Biochemist: A proline on a strand of the target, the Microbacteriaceae cell wall synthesis protein Wag31, has several side chains of our starting minibinder gathered around it.

The target sequence is MTFPRARKGRPGYDIDEVEDFLEDARRAYTADPSGAGGIDADSIRTTAFSMRKGGYSTTHVDAALERLEDAFAARERERRIAEQGDEAWYAEARATAQAILDRSVRPAGKRFARVSVFTLGYSVRDVDAFADRIAGYFQSGTALTPEDVRTVAFRPQRGGYRESQVDYLLDTVTRVMLAVR

The starting binder is MAVLSLSEFRYKYGNFEPYQLMRKIVYRKDILKEFPNDPEIRKDAKERIAVLIELLSKKDPNAKEKVKKI

The two are predicted to dock like this:
Amino acid sequence: MTFPRARKGRPGYDIDEVEDFLEDARRAYTADPSGAGGIDADSIRTTAFSMRKGGYSTTHVDAALERLEDAFAARERERRIAEQGDEAWYAEARATAQAILDRSVRPAGKRFARVSVFTLGYSVRDVDAFADRIAGYFQSGTALTPEDVRTVAFRPQRGGYRESQVDYLLDTVTRVMLAVR
Amino acid sequence: MAVLSLSEFRYKYGNFEPYQLMRKIVYRKDILKEFPNDPEIRKDAKERIAVLIELLSKKDPNAKEKVKKI
């Protein structure tokens, strides 16, 4: 598998490191469906490469890693269903989704703890608007992707929502979305 | 919540994923944009951005370039 090179004068990912990792991941995906080979969605998500002049485009490689991560997550779901049964797997995912929904449908301004007015938190308006999108996804299947959740940004606000609570919910949403794909 | 020292901040986020670290950087860059005349807020945000870039660089050698794009 090859990728476009970084633009002239800009560094890209080390070609050998990218190719070695993707070959290892491909081999692990095809040869070890159990996941015991040490490569899983989490390891793909945490993989980093050295930067080199003339290396692969980071944008294209990052997109491929996201697709690879999604493939491993789907395999993990299938394997856990085979080991634990469909009902147990979906019950756990459903319970997690319900917890996310319960938080997301709380009254505006009351979805997370507020920091003091002397401290900056996330904009309440921005978070509430995104929480409404999350609720729509889980209630009605309204469009929302893991990328939307990973890249959402909120403005700073004195007395806003506690950063750690909001971040935890967003990360939980991402995990559930990938678990039921 | 209690204000974390830079050392506590580095420890807490040391194993966070690149996208999580990037979200925290984006937020603090927005703090710099929204508070151009508050030296204490700006100093704190700049210090924590530096820590976050350090952590991100351990996981993504292209960290500085990615941060410049946002």

How do they meet?

Structural biologist: Every structure and outcome here is computed, and none is measured. That proline, P156, forms a largely nonpolar patch with L120, G121 and Y122, beside a helix bearing acidic E163, D167 and D171. The binder's second helix spans both.

Biochemist: All mutations are in the binder. What does R to Y at position 28 do?

Structural biologist: It brings a large predicted loss. R28, on the second helix, forms a salt bridge with target E163, and the variant has no reliable pose. Neutral tyrosine presumably cannot replace that charge pairing.

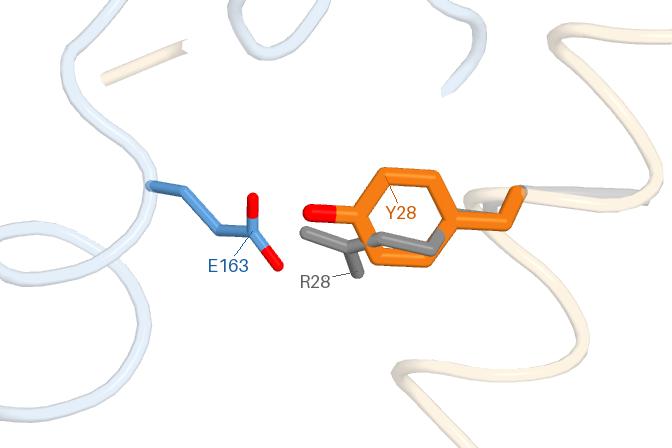
R to Y at position 28 near target E163, with the old side chain gray, the new one orange and target residues blue. The close-ups each come from a single predicted structure, whose polar contacts are dashed; the description keeps to bonds found in a majority of the models.

Biochemist: And E to L at position 17?

Structural biologist: That is a poorer predicted binder, with uncertain placement. E17 sits in a loop and only grazes target T46, which does little to explain the loss.

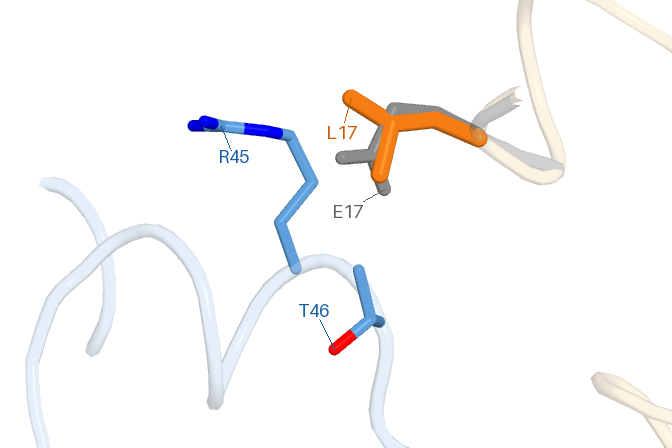
E to L at position 17, with target R45 and T46.

Biochemist: What about Y to R at position 27?

Structural biologist: The calculation strongly disfavors it. Y27, on the second helix, lies against target G121, Y122, P156 and E163 and hydrogen-bonds to the G121 backbone. Arginine yields no trustworthy pose, probably because a flexible, charged chain substitutes badly for a flat ring.

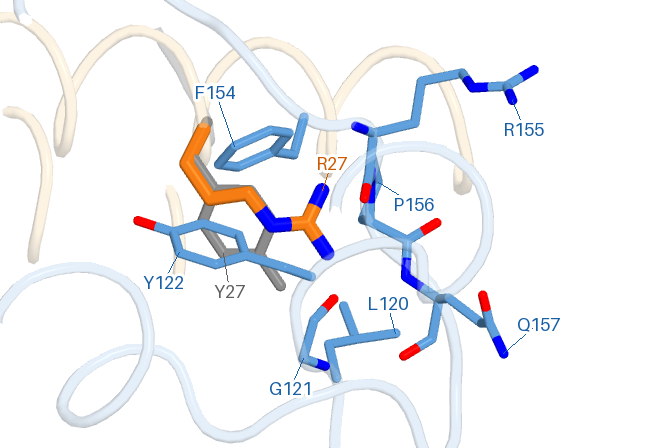
Y to R at position 27, with target G121, Y122 and P156.

Biochemist: Y to Q at position 19?

Structural biologist: It underperforms in silico. Y19, on the same helix, rests on target R150 and hydrogen-bonds to D171. Glutamine leaves the pose unresolved; it can hydrogen-bond too, but may lack the ring's reach and surface.

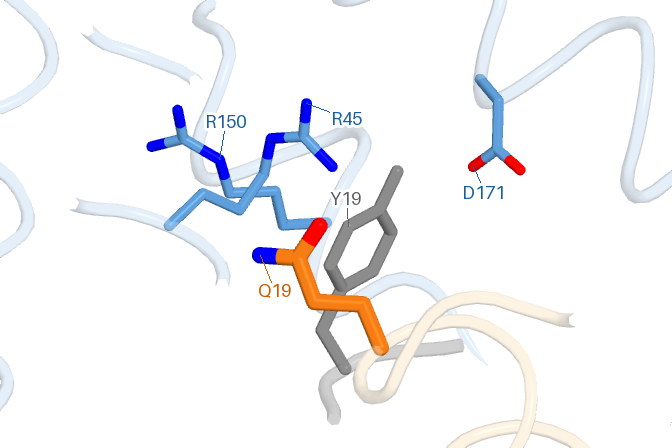
Y to Q at position 19, with target R150 and D171.

Biochemist: How does E to K at position 17 fare?

Structural biologist: The predicted loss is large, with no dependable pose. Both removing and reversing the charge cost something, so the acid may matter beyond its faint contact with target T46.

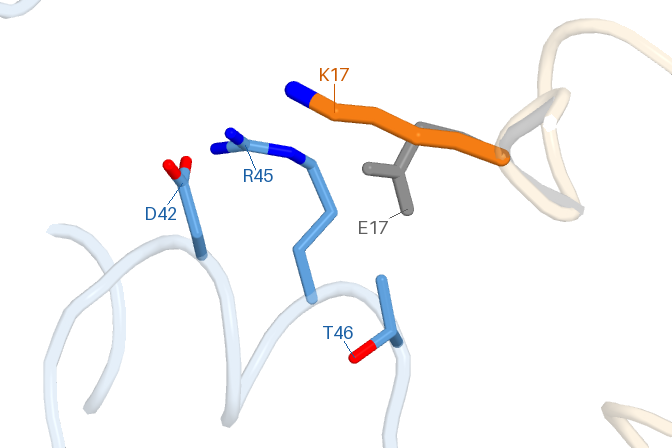
E to K at position 17, with target D42, R45 and T46.

Biochemist: And Y to F at position 27?

Structural biologist: The modelled interface improves greatly, making this the best design so far. The ring still covers target G121, Y122, P156 and E163 but gives up the backbone hydrogen bond. Perhaps burying the hydroxyl costs more than that bond repays. Binder K12 also gains a salt bridge with target E66.

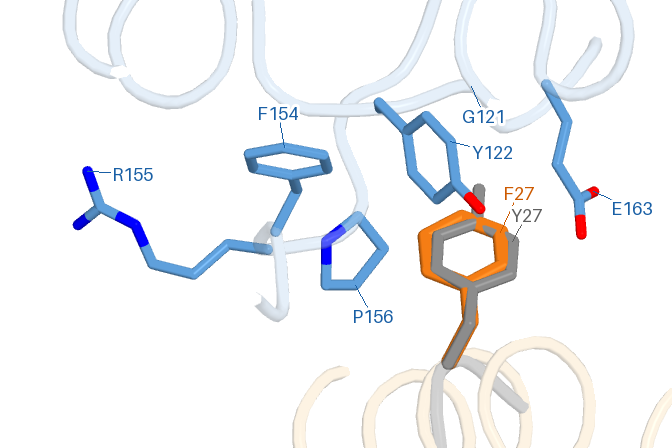
Y to F at position 27, with target G121, Y122, P156 and E163.

Biochemist: Building on that, F to D at position 27 with I to V at position 31?

Structural biologist: The pair is a far poorer predicted binder and cannot be placed with confidence. Aspartate swaps the ring for a negative charge near target E163, while valine shortens a side chain that touches target L120 and P156. Either could be responsible.

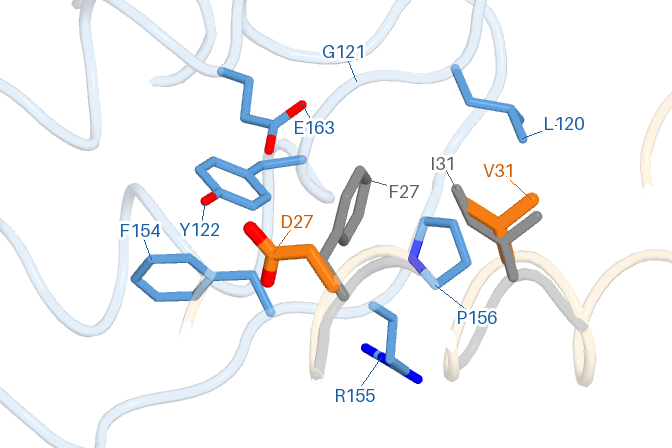
F to D at position 27 and I to V at position 31, with target L120, P156 and E163.

Biochemist: E to V at position 34?

Structural biologist: It underperforms badly in silico, leaving the pose in doubt. E34, on the second helix, leans on target P156. Valine is shorter and less comfortable in helices, so it may lose reach or disturb the backbone.

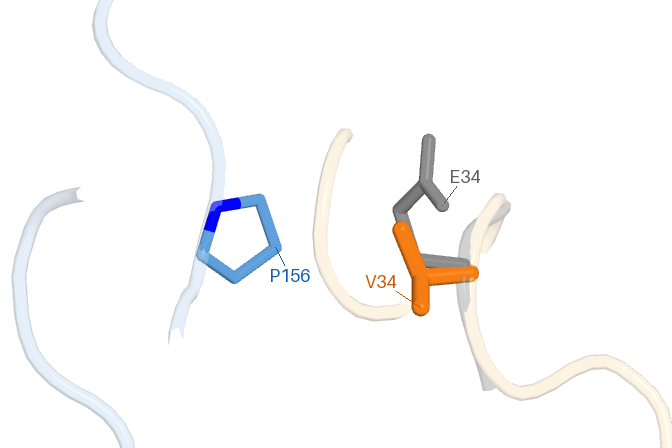
E to V at position 34, with target P156.

Biochemist: What of D to L at position 30 with F to Y at position 35?

Structural biologist: That is a predicted gain, and both mutations join the best design so far. D30, on the second helix, skims target F154 and P156; leucine also brushes A153 and R155. In the following loop, Y35 keeps phenylalanine's contacts with target L120 and P156. Shedding a charge beside nonpolar residues may help, but neither mutation is isolated.

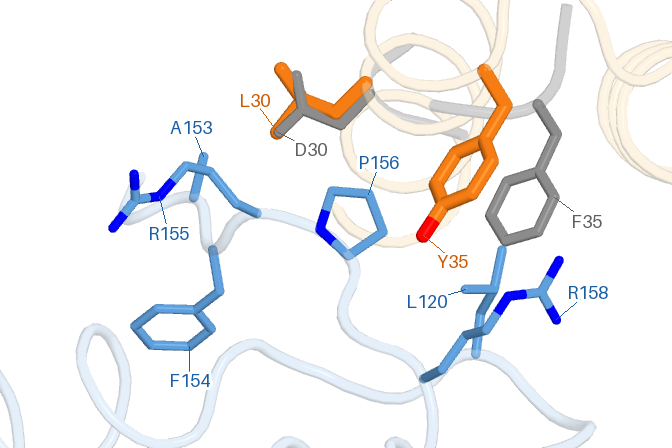
D to L at position 30 and F to Y at position 35, with target L120, F154 and P156.

Biochemist: Then R to Y at position 28 with L to D at position 30?

Structural biologist: The modelled interface deteriorates sharply, and no credible pose emerges. The arginine that pairs with target E163 goes, as does leucine's light contact around F154. The position 28 mutation is costly alone in the starting design, so it may suffice here.

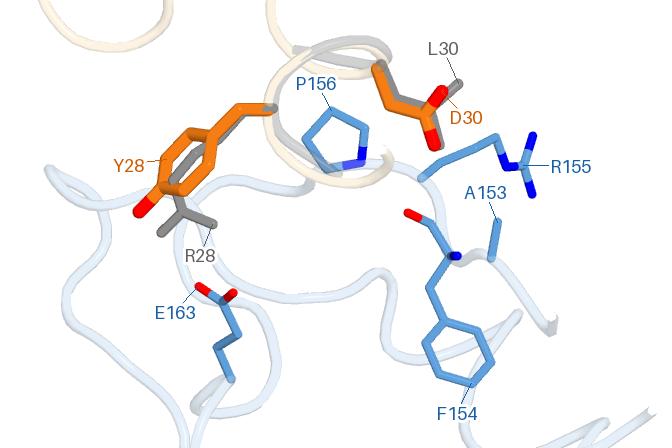
R to Y at position 28 and L to D at position 30, with target F154, P156 and E163.

Biochemist: Y to D at position 19 with Y to E at position 35?

Structural biologist: The calculation disfavors them. D19 forms salt bridges with target R45 and R150 but loses the hydrogen bond to D171, and E35 lets go of L120 and P156. The binder shifts, its R23 hydrogen-bonding to the target's V149 backbone. The new polar contacts apparently do not make up for the lost rings.

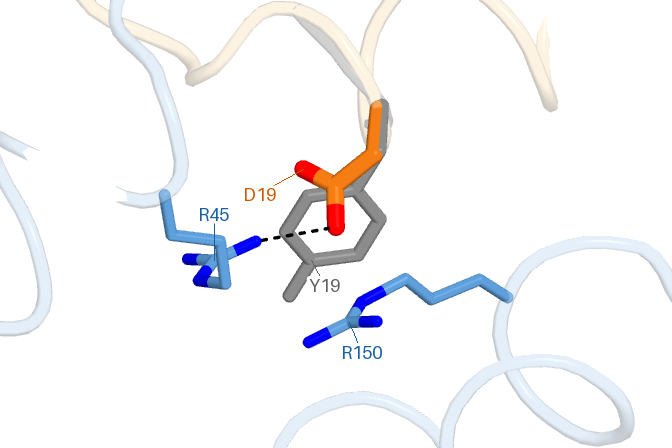
Y to D at position 19, with target R45 and R150.

Biochemist: V to S at position 3?

Structural biologist: The prediction is essentially unchanged, so V3 stays. It lies in the opening loop, just grazing target T119. Serine loses that touch and the pose moves, suggesting the contact matters little.

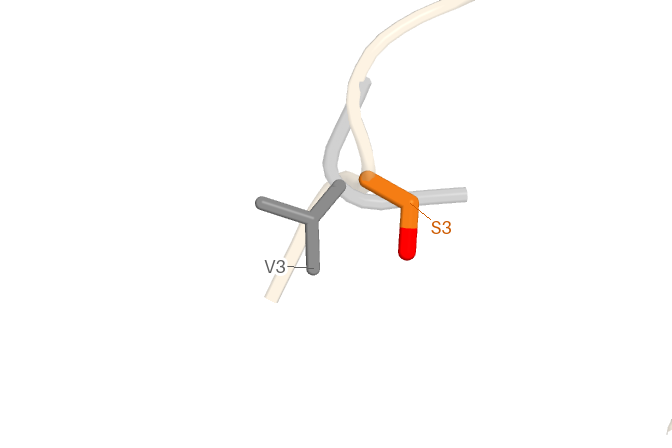
V to S at position 3, with no target residue close enough to draw.

Biochemist: E to I at position 8 with L to F at position 30?

Structural biologist: Together they make a poorer predicted binder. Position 8, on the first helix, has no steady hold on the target either way. F30 sits more firmly against target A153, F154, R155 and P156, while binder E17 settles on target T46 and binder R23 on D167. These added contacts do not explain the loss.

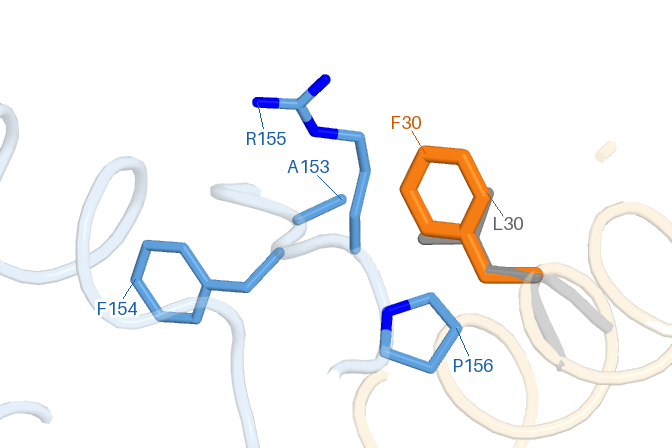
L to F at position 30, with target A153, F154, R155 and P156.

Biochemist: And E to Q at position 8?

Structural biologist: It performs about equally in silico and is not kept. The pose shifts, but neither residue engages the target, so this charge seems dispensable.

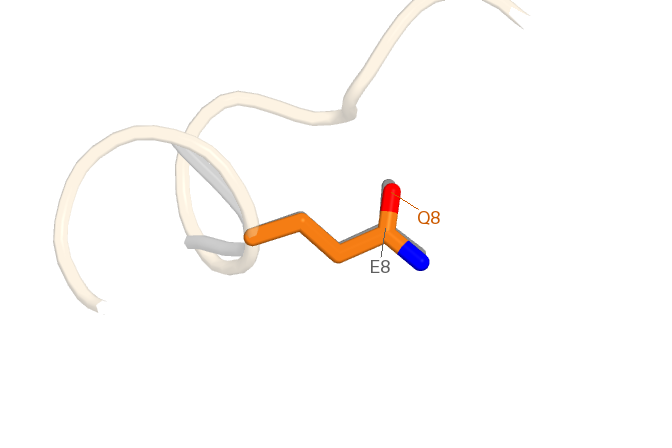
E to Q at position 8, with no target residue close enough to draw.

Biochemist: K to Q at position 12?

Structural biologist: That gives a predicted loss. In the best design so far, K12, on the first helix, only brushes target S164. Glutamine loses this and the binder moves. Lysine's charge may suit the acidic surroundings, though so faint a contact settles little.

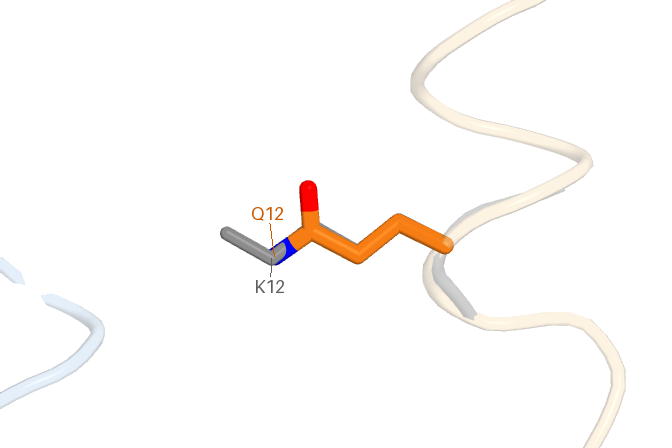
K to Q at position 12, with no target residue close enough to draw.

Biochemist: G to A at position 14 with I to R at position 41?

Structural biologist: This round is heavily disfavored by the calculation. Loop position 14 stays clear of the target. R41, on the third helix, keeps isoleucine's contact with target L120 but brings positive charge near R158. Binder Q20 stops resting against target D171, although new contacts appear, including binder K24 with target E163. Repulsion is plausible, but so is loop strain from losing glycine.

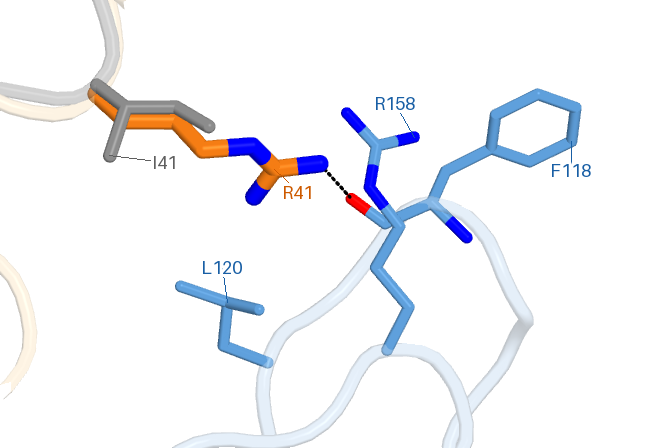
I to R at position 41, with target F118, L120 and R158.

Biochemist: M to E at position 1 with K to F at position 12?

Structural biologist: The modelled interface deteriorates markedly. Position 1 remains unengaged, while F12 presses on target S164 and the pose shifts. Binder Y13 and K24 gain hydrogen bonds to target D167 and Y122, but binder Y19 and Q20 lose theirs to D171, possibly an unfavorable trade.

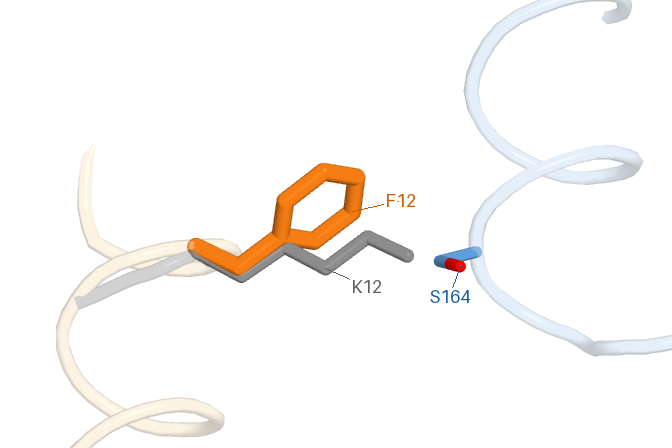
K to F at position 12, with target S164.

Biochemist: Which design comes out best overall?

Structural biologist: The one combining Y to F at position 27, D to L at position 30 and F to Y at position 35. It is a far better predicted binder than the start, with a confidently modelled interface.

Its sequence is MAVLSLSEFRYKYGNFEPYQLMRKIVFRKLILKEYPNDPEIRKDAKERIAVLIELLSKKDPNAKEKVKKI

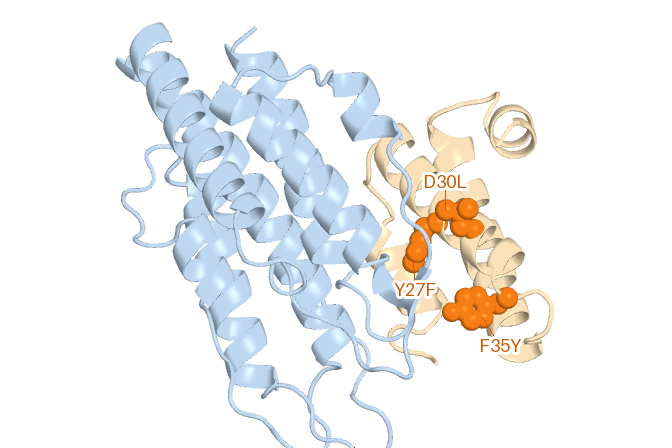
The final complex, with the target pale blue, the binder pale orange and side chains that differ from the start as orange spheres.

Biochemist: So what does this target want?

Structural biologist: Around target L120, G121, Y122 and P156, the predictions favor nonpolar packing: phenylalanine at binder position 27, backed by I31, Y35, I41 and the long side chain of E34, with L30 at the edge.

Along the acidic helix, they favor positive charges and hydrogen-bonding groups: binder R28 for target E163, K24 for D167, R23 for D167 and D171, and Y19 and Q20 for D171. Binder D38 complements target R158.

They disfavor charge at position 27, shortening E34, and replacing R28, Y19, E17 or K12 with the residues tried. Charge at positions 35 and 41 is suspect, though seen only in paired mutations, and extra contacts alone do not guarantee a predicted gain.